Side-chain choices in a minibinder for an ArsR-type domain

A histidine, with a ring that can both pack and hydrogen-bond, stands out among the serines of one helix in the binding site. The target is a bacterial HTH arsR-type domain-containing protein, and the binder is an 84-residue minibinder. Nothing here has been tested in the lab: all structures and effects on binding are computed.

Target sequence: MKFEKVDEMAMFYKVIGDPTRVKILYTLLEKEHNVSEIADALEMTPSAISHQLSRLKQFRLVKSKRVGKEIYYSLDDDHVLQIFNLTLEHLEHQ

Starting binder: RRVRDMSEAEQREIIREVTRRVLRENGLDPDNPRIFDFYFEQAIDFFEMQYSANMEGASEERLRRDLEDFALDQIEFRRELGLQ

The two are predicted to dock like this:
Amino acid sequence: MKFEKVDEMAMFYKVIGDPTRVKILYTLLEKEHNVSEIADALEMTPSAISHQLSRLKQFRLVKSKRVGKEIYYSLDDDHVLQIFNLTLEHLEHQ
Amino acid sequence: RRVRDMSEAEQREIIREVTRRVLRENGLDPDNPRIFDFYFEQAIDFFEMQYSANMEGASEERLRRDLEDFALDQIEFRRELGLQ
Repeated sequence: MKFEKVDEMAMFYKVIGDPTRVKILYTLLEKEHNVSEIADALEMTPSAISHQLSRLKQFRLVKSKRVGKEIYYSLDDDHVLQIFNLTLEHLEHQ
Repeated sequence: RRVRDMSEAEQREIIREVTRRVLRENGLDPDNPRIFDFYFEQAIDFFEMQYSANMEGASEERLRRDLEDFALDQIEFRRELGLQ
């Protein structure tokens, strides 16, 4: 039996498995947001959110785009969205 | 002086200087391009994220503290994950 990408997969889940990062991903499920909007929604400082967004972006859980002077964040792709939605469905089966 | 009074080149030089110093102080080699380029690009991204719209009036002292805190956080985060 060969285990492909075991370390990479474990790291990916470790990065997701933080309550603050899960909350940030939650805010991005339906549309993009800038740092201030996420900070307001989670009642956290923009600095704290910026640090977490950097971590999420580093592992391709979110992506950014510049619109004028503003930077907006969204989930990196459909796979990230699908993983999140499947996790929610699993938890709701109780 | 304030962030909005700096040219883009001046802003980048501050980010480079702080990044190099924090790396050196934390046992990473800032002259290794694989290490420096990674942390420098993260710091540029953080600067754009934090300072492009909301913090243009911040002092240079505040910018340097925020860049230092960010670089330390990145080093600690990657070490927690077992990365260099």

The histidine is the target's H51, and its helix also carries S47, S50, S54, R55, K57, Q58 and F59. The binder covers this stretch with its second and third helices, reaching the target's M11, K14 and V15 on one side and strand residues R66 and Y73 on the other. Each trial makes one or more substitutions in the template, the best binder so far, and is compared with it.

Trial 1. What does D45→S do in the binder's second helix?

Result: Predicted affinity is essentially unchanged. Aspartate forms a salt bridge with the target's K57, which the neutral serine only grazes. That bridge appears dispensable in this setting. The template keeps D45.

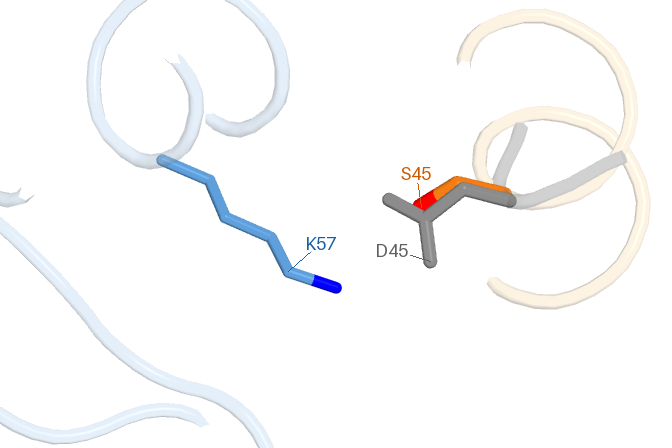
D45→S beside the target's K57, with the old side chain in gray, the new one in orange and target residues in blue. In every panel, a dashed line is a polar contact in that particular model; the text follows the consensus of the predictions, so the two can differ.

Trial 2. How does F70→T, in the third helix, affect the design?

Result: It is predicted to diminish binding. Phenylalanine lies against the target's H51 and S54. Threonine still touches H51 and hydrogen-bonds to it, but no longer reaches S54, and the binder's F46 loses H51. The new bond apparently cannot replace a broad ring, so F70 stays.

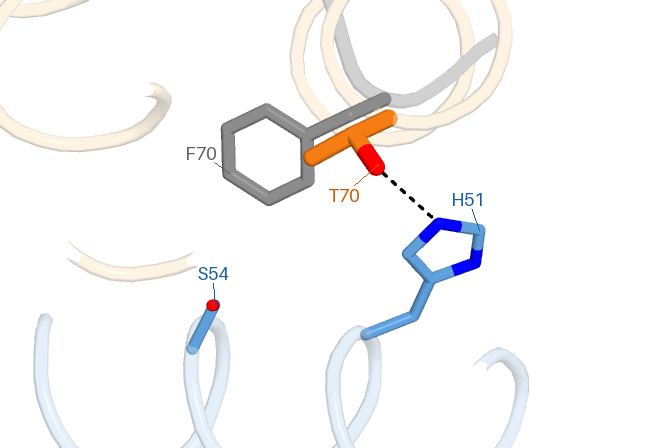
F70→T with the target's H51 and S54.

Trial 3. What happens with F70→V at the same position?

Result: Predicted affinity decreases sharply. Valine hardly meets the target's H51, and the binder's F46 comes away from the target's S50 and H51. Valine is about as small as threonine but lacks its hydroxyl, which may explain the larger penalty. F70 is retained.

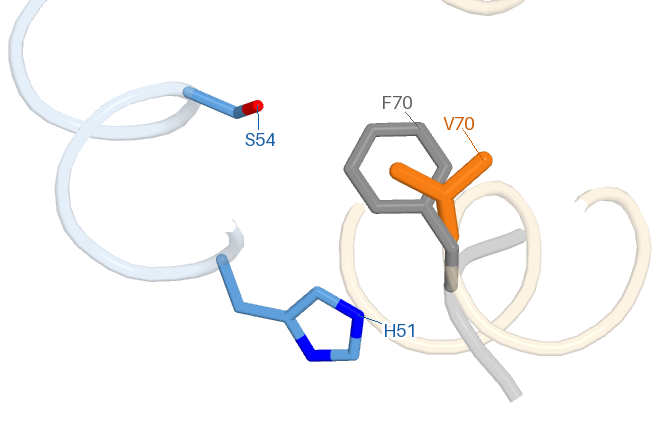
F70→V with the target's H51 and S54.

Trial 4. What follows from F46→Y in the second helix?

Result: The substitution is predicted to boost binding. Tyrosine preserves phenylalanine's packing against the target's S50 and H51 and adds a hydrogen bond to S47. The binder's Q50 also gains a bond to that serine's backbone. A ring with a polar tip seems well matched to this serine-rich surface, and Y46 enters the template.

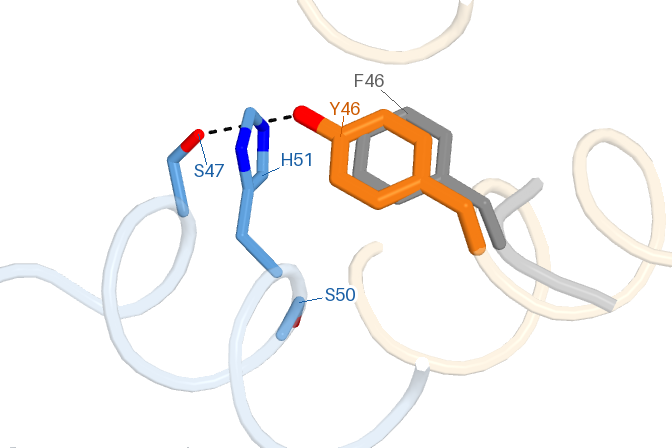
F46→Y with the target's S47, S50 and H51.

Trial 5. What is the effect of Q11→E in the first helix?

Result: Predicted affinity decreases. Neither side chain makes lasting contact with the target. The binder's Q50 loses its bond to the backbone of the target's S47, but the contacts do not explain how a distant charge would cause this. Q11 stays.

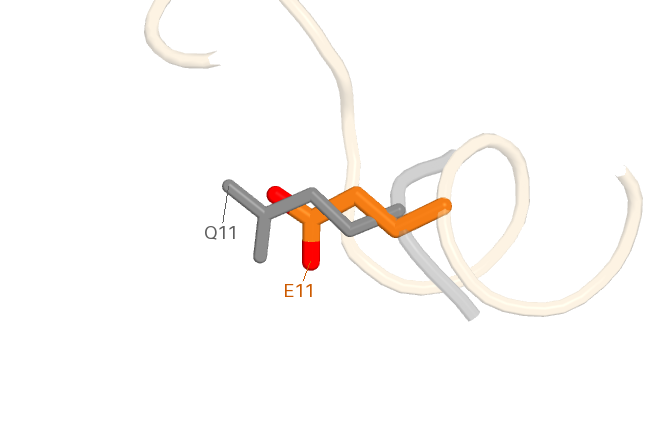
Q11→E, with no target residue near enough to be drawn.

Trial 6. How does the second helix respond to Q42→D?

Result: This change is predicted to diminish binding. Glutamine hydrogen-bonds to the target's S54 and rests against Q58, whereas the shorter aspartate keeps only the bond. The binder's Q74 also loses its own bond to S54. Placing a negative charge beside these neutral residues may be the problem. The template keeps Q42.

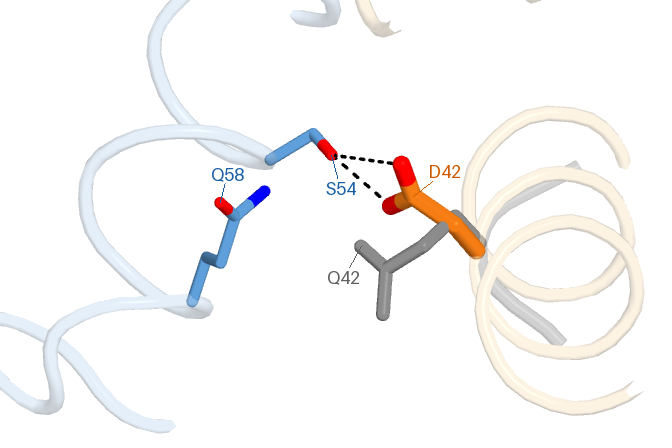
Q42→D with the target's S54 and Q58.

Trial 7. What do Y46→N, F77→K and R78→E do together, across the second and third helices?

Result: Predicted affinity decreases steeply. In the template, Y46 engages the target's S47, S50 and H51, F77 lies against R55 and F59, and R78 hydrogen-bonds to Q58. The variant cannot be placed reliably, so its contacts are unknown. Removing two rings and reversing a charge could each contribute. None of the substitutions is kept.

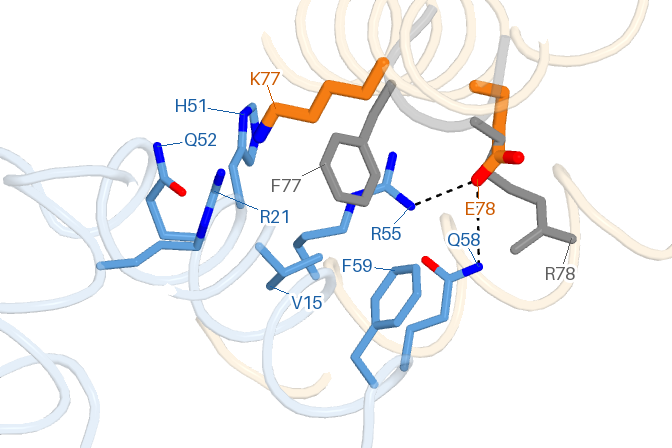
F77→K and R78→E near the target's H51, R55, Q58 and F59.

Trial 8. How does M49→N fare in the second helix?

Result: It is predicted to diminish binding. Methionine spans the target's S50, L53, S54 and Y73. Asparagine touches V35 and Y73 instead, hydrogen-bonding to the latter, while the binder's Q50, S52 and A53 each lose a contact. The amide may fit poorly enough to disturb these neighbors. M49 stays.

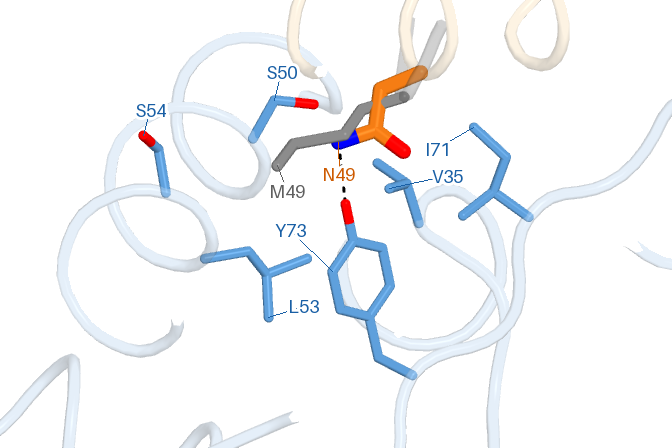
M49→N among the target's V35, S50, L53, S54 and Y73.

Trial 9. What comes of combining F70→T with the loop substitutions A53→W and L83→Y?

Result: Predicted affinity decreases markedly. Alanine sits against the target's P46, but the bulky tryptophan finds no stable partner. Threonine scarcely reaches the target's H51, while tyrosine maintains leucine's contact with M11. F70→T is already unfavorable alone, and the shares of the other two cannot be separated. The template is unchanged.

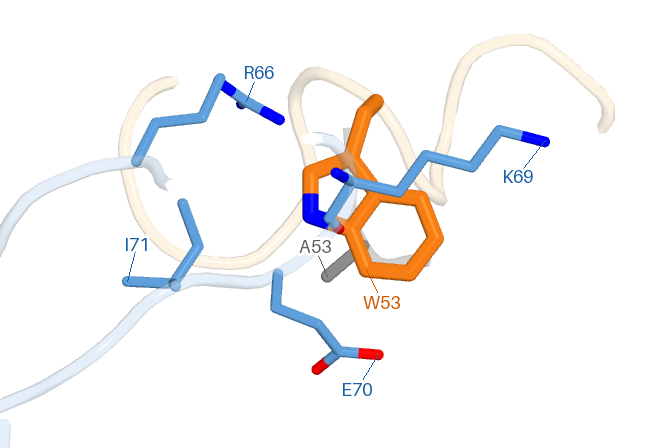
A53→W, with the old binder overlaid on the new pose, near the target's R66, K69, E70 and I71.

Trial 10. What does L81→W do late in the third helix?

Result: Predicted affinity decreases. Leucine fits among the target's M11, K14 and F59. Tryptophan keeps M11 and K14 but trades F59 for V15, and the binder's L83 shifts from M11 to F59. The large ring probably crowds a patch that leucine already fills. L81 remains.

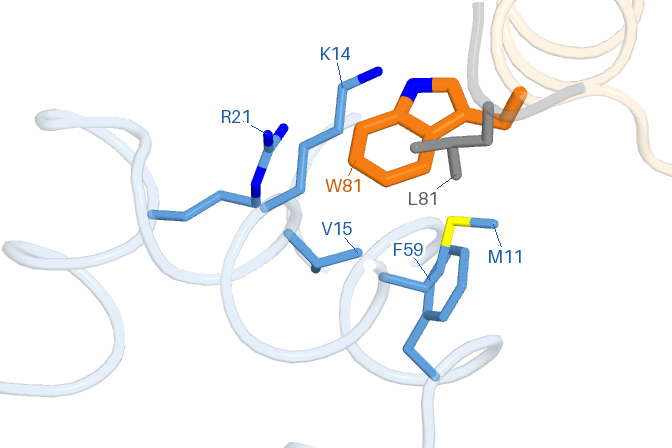
L81→W with the target's M11, K14, V15 and F59.

Trial 11. What is the outcome of F77→D, one turn earlier in that helix?

Result: It is predicted to diminish binding greatly. Phenylalanine packs against the target's R55 and F59. Aspartate gains a salt bridge to R55 but gives up F59, and the binder's R78 loses its bond to the target's Q58. Charge pairing seems a poor exchange for covering a nonpolar surface. F77 stays.

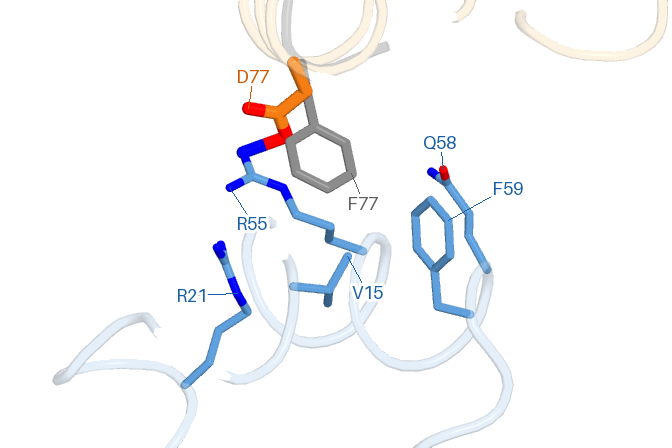
F77→D near the target's V15, R55, Q58 and F59.

Trial 12. How does M49→S in the second helix compare with the template?

Result: Predicted affinity increases. Serine gives up methionine's packing against the target's S50, L53 and S54, but still touches Y73 and now hydrogen-bonds to S50. Since asparagine is unfavorable here, polarity alone is not the explanation; the small size and placement of the hydroxyl probably matter. S49 joins the template.

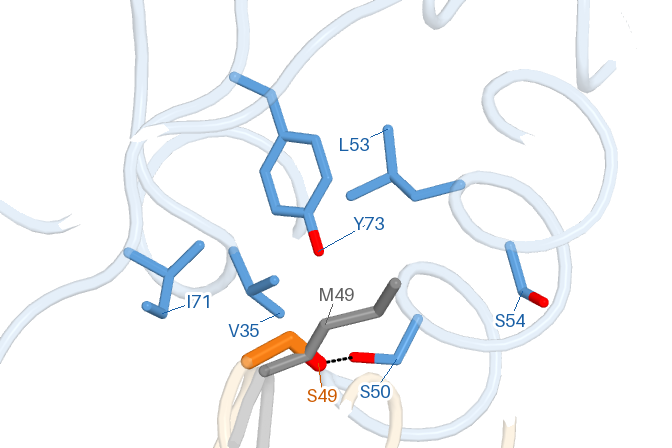
M49→S among the target's S50, L53, S54 and Y73.

Trial 13. What happens next door with Q50→L?

Result: The substitution is predicted to diminish binding substantially. Glutamine lies against the target's P46 and hydrogen-bonds to the backbone of S47. Leucine touches both but cannot make that bond. The binder's Y46, S49 and S52 also lose their hydrogen bonds, which suggests that glutamine anchors a local polar network. Q50 is kept.

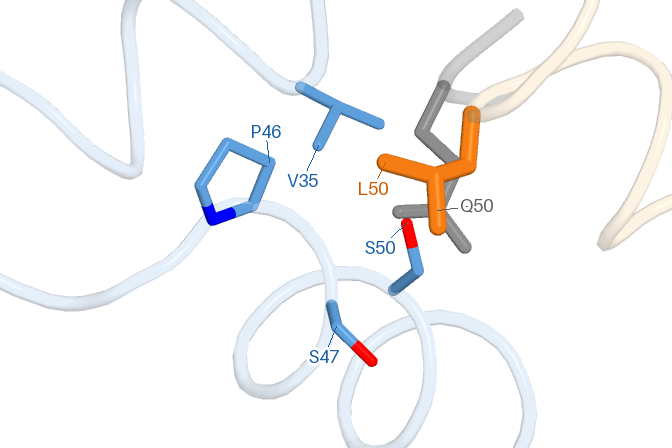
Q50→L with the target's P46, S47 and S50.

Trial 14. What is the joint effect of Q42→I and D45→E in the second helix and E76→R in the third?

Result: Together they are predicted to boost binding. Glutamate keeps aspartate's salt bridge to the target's K57, packs along that lysine, and reaches far enough to hydrogen-bond to S64 and Y73. Isoleucine only brushes the target's S54 and Q58, which glutamine engages, and the binder's Q74 gains bonds to S54 and the H51 backbone. Position 76 has no steady contact before or after. E45 is a plausible contributor, but no variant isolates it. All three enter the template.

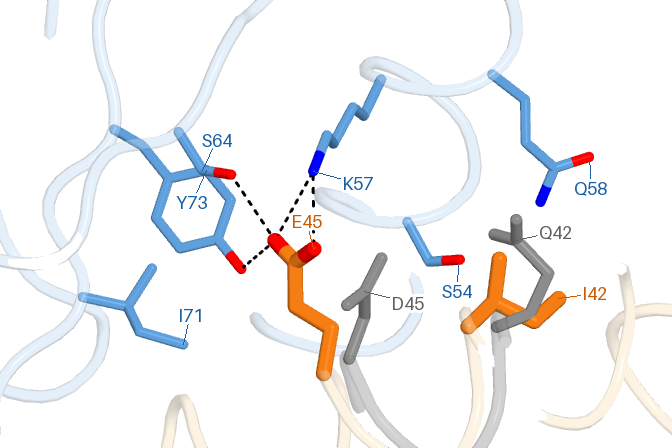
D45→E and Q42→I with the target's S54, K57, Q58, S64 and Y73.

Trial 15. How does F77→D behave in this updated template?

Result: Predicted affinity again decreases sharply. Phenylalanine now covers the target's V15 as well as R55 and F59, whereas aspartate touches only R55, this time without a salt bridge. The binder's Q74 loses its bonds to the target's H51 and S54, so the ring may also steady the helix. F77 stays.

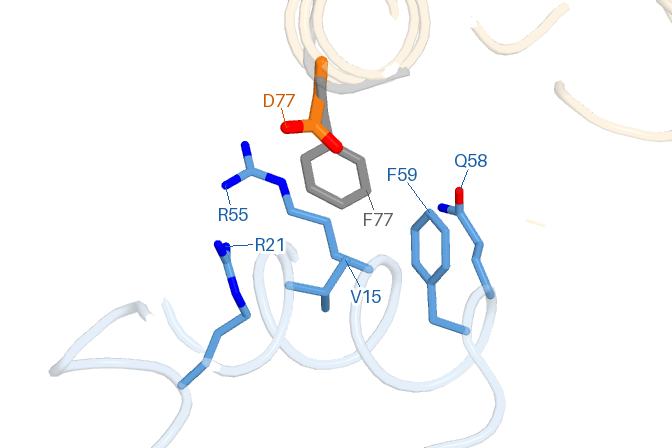
F77→D in the updated template, near the target's V15, R55 and F59.

Trial 16. What does L83→I do in the binder's tail?

Result: Predicted affinity holds about level. Both isomers pack against the target's M11 and F59, and nothing else changes at the interface. This nonpolar edge seems to accept either branching pattern. The template keeps L83.

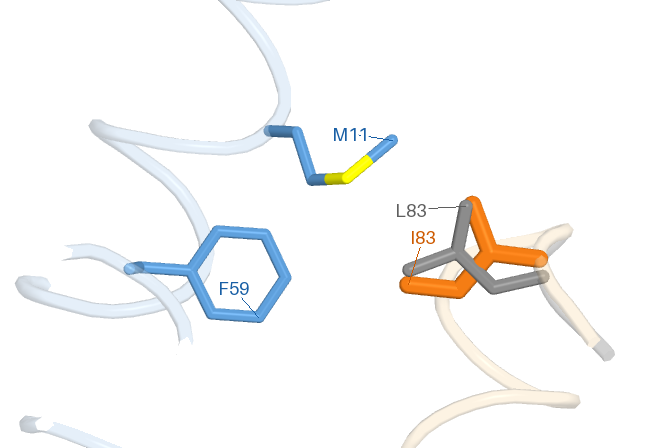
L83→I with the target's M11 and F59.

Trial 17. How do A53→L in the loop and D73→L and R78→I in the third helix act together?

Result: They are predicted to diminish binding severely. In the template, A53 touches the target's P46, D73 hydrogen-bonds to H51 and forms a salt bridge with R55, and R78 bonds to Q58. No dependable pose emerges for the variant. Aliphatic side chains cannot supply those polar links, a likely cause, though no single substitution can be blamed. All are discarded.

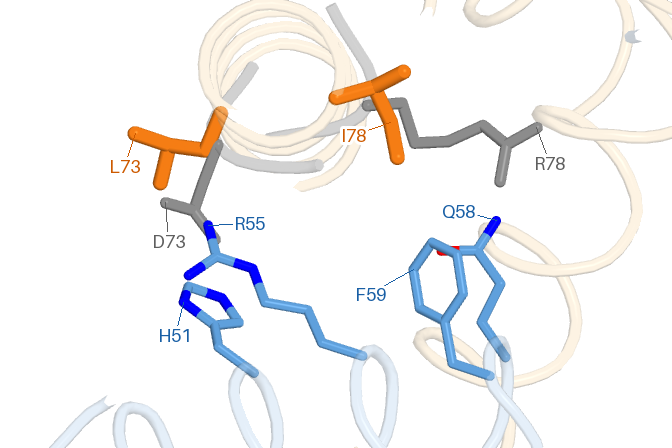
D73→L and R78→I near the target's H51, R55, Q58 and F59.

Trial 18. What follows from Q74→L in the third helix?

Result: Predicted affinity decreases by a wide margin. Glutamine hydrogen-bonds to the target's S54, Q58 and H51 backbone, while leucine makes only glancing contact with Q58. An amide can both donate and accept hydrogen bonds, which probably suits this polar spot in a way that a hydrocarbon cannot. Q74 remains.

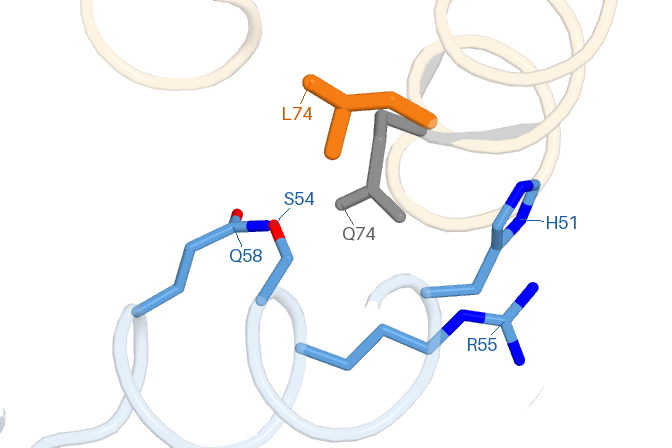
Q74→L with the target's H51, S54 and Q58.

Trial 19. How does F77→L fare in the same helix?

Result: It is predicted to diminish binding strongly. Leucine keeps contact with the target's R55 but misses the V15 and F59 that phenylalanine reaches, and the binder's Q74 loses its bonds to the target's H51 and S54. Taken with the aspartate variants, this suggests that the position needs the ring's size and shape, not just a nonpolar side chain. F77 is retained.

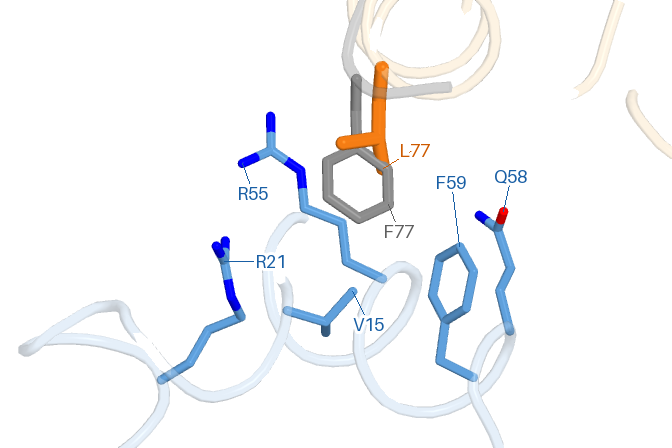
F77→L near the target's V15, R55 and F59.

The best design overall is the template from trial 14, carrying Q42→I, D45→E, F46→Y, M49→S and E76→R. Its modelled interface is confident, and its predicted affinity is far higher than that of the starting binder.

Final binder: RRVRDMSEAEQREIIREVTRRVLRENGLDPDNPRIFDFYFEIAIEYFESQYSANMEGASEERLRRDLEDFALDQIRFRRELGLQ

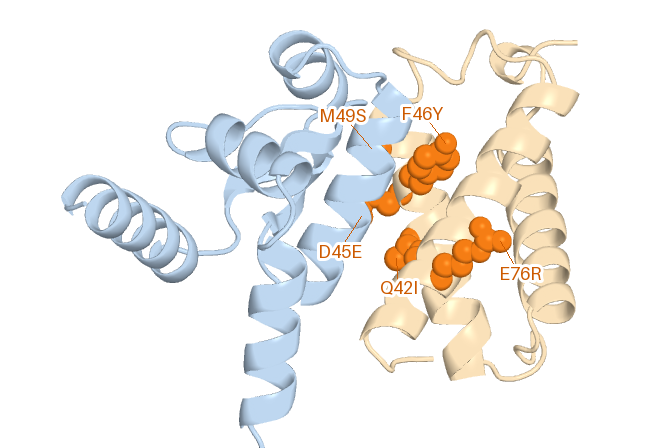
The final complex, with the target in pale blue, the binder in pale orange and the side chains that differ from the start as orange spheres.

Against this target, the predictions favor aromatic rings at three binder positions: F70 over the target's H51 and S54, F77 over V15, R55 and F59, and Y46 beside H51, with a hydroxyl for S47. The target's nonpolar patch at M11 and F59 suits medium aliphatic side chains, leucine at binder position 81 and leucine or isoleucine at 83.

Between these, the predictions favor well-placed polar groups: binder Q50 for the target's S47 backbone, Q74 for H51, S54 and Q58, and a small S49 for S50. Binder E45, D73 and R78 meet the target's K57, R55 and Q58 respectively, though their support comes only from combined substitutions. The changes to avoid, by these predictions, are smaller side chains at binder positions 70 and 77, leucine at 50 or 74, tryptophan at 81, asparagine at 49, and a new negative charge at 11 or 42.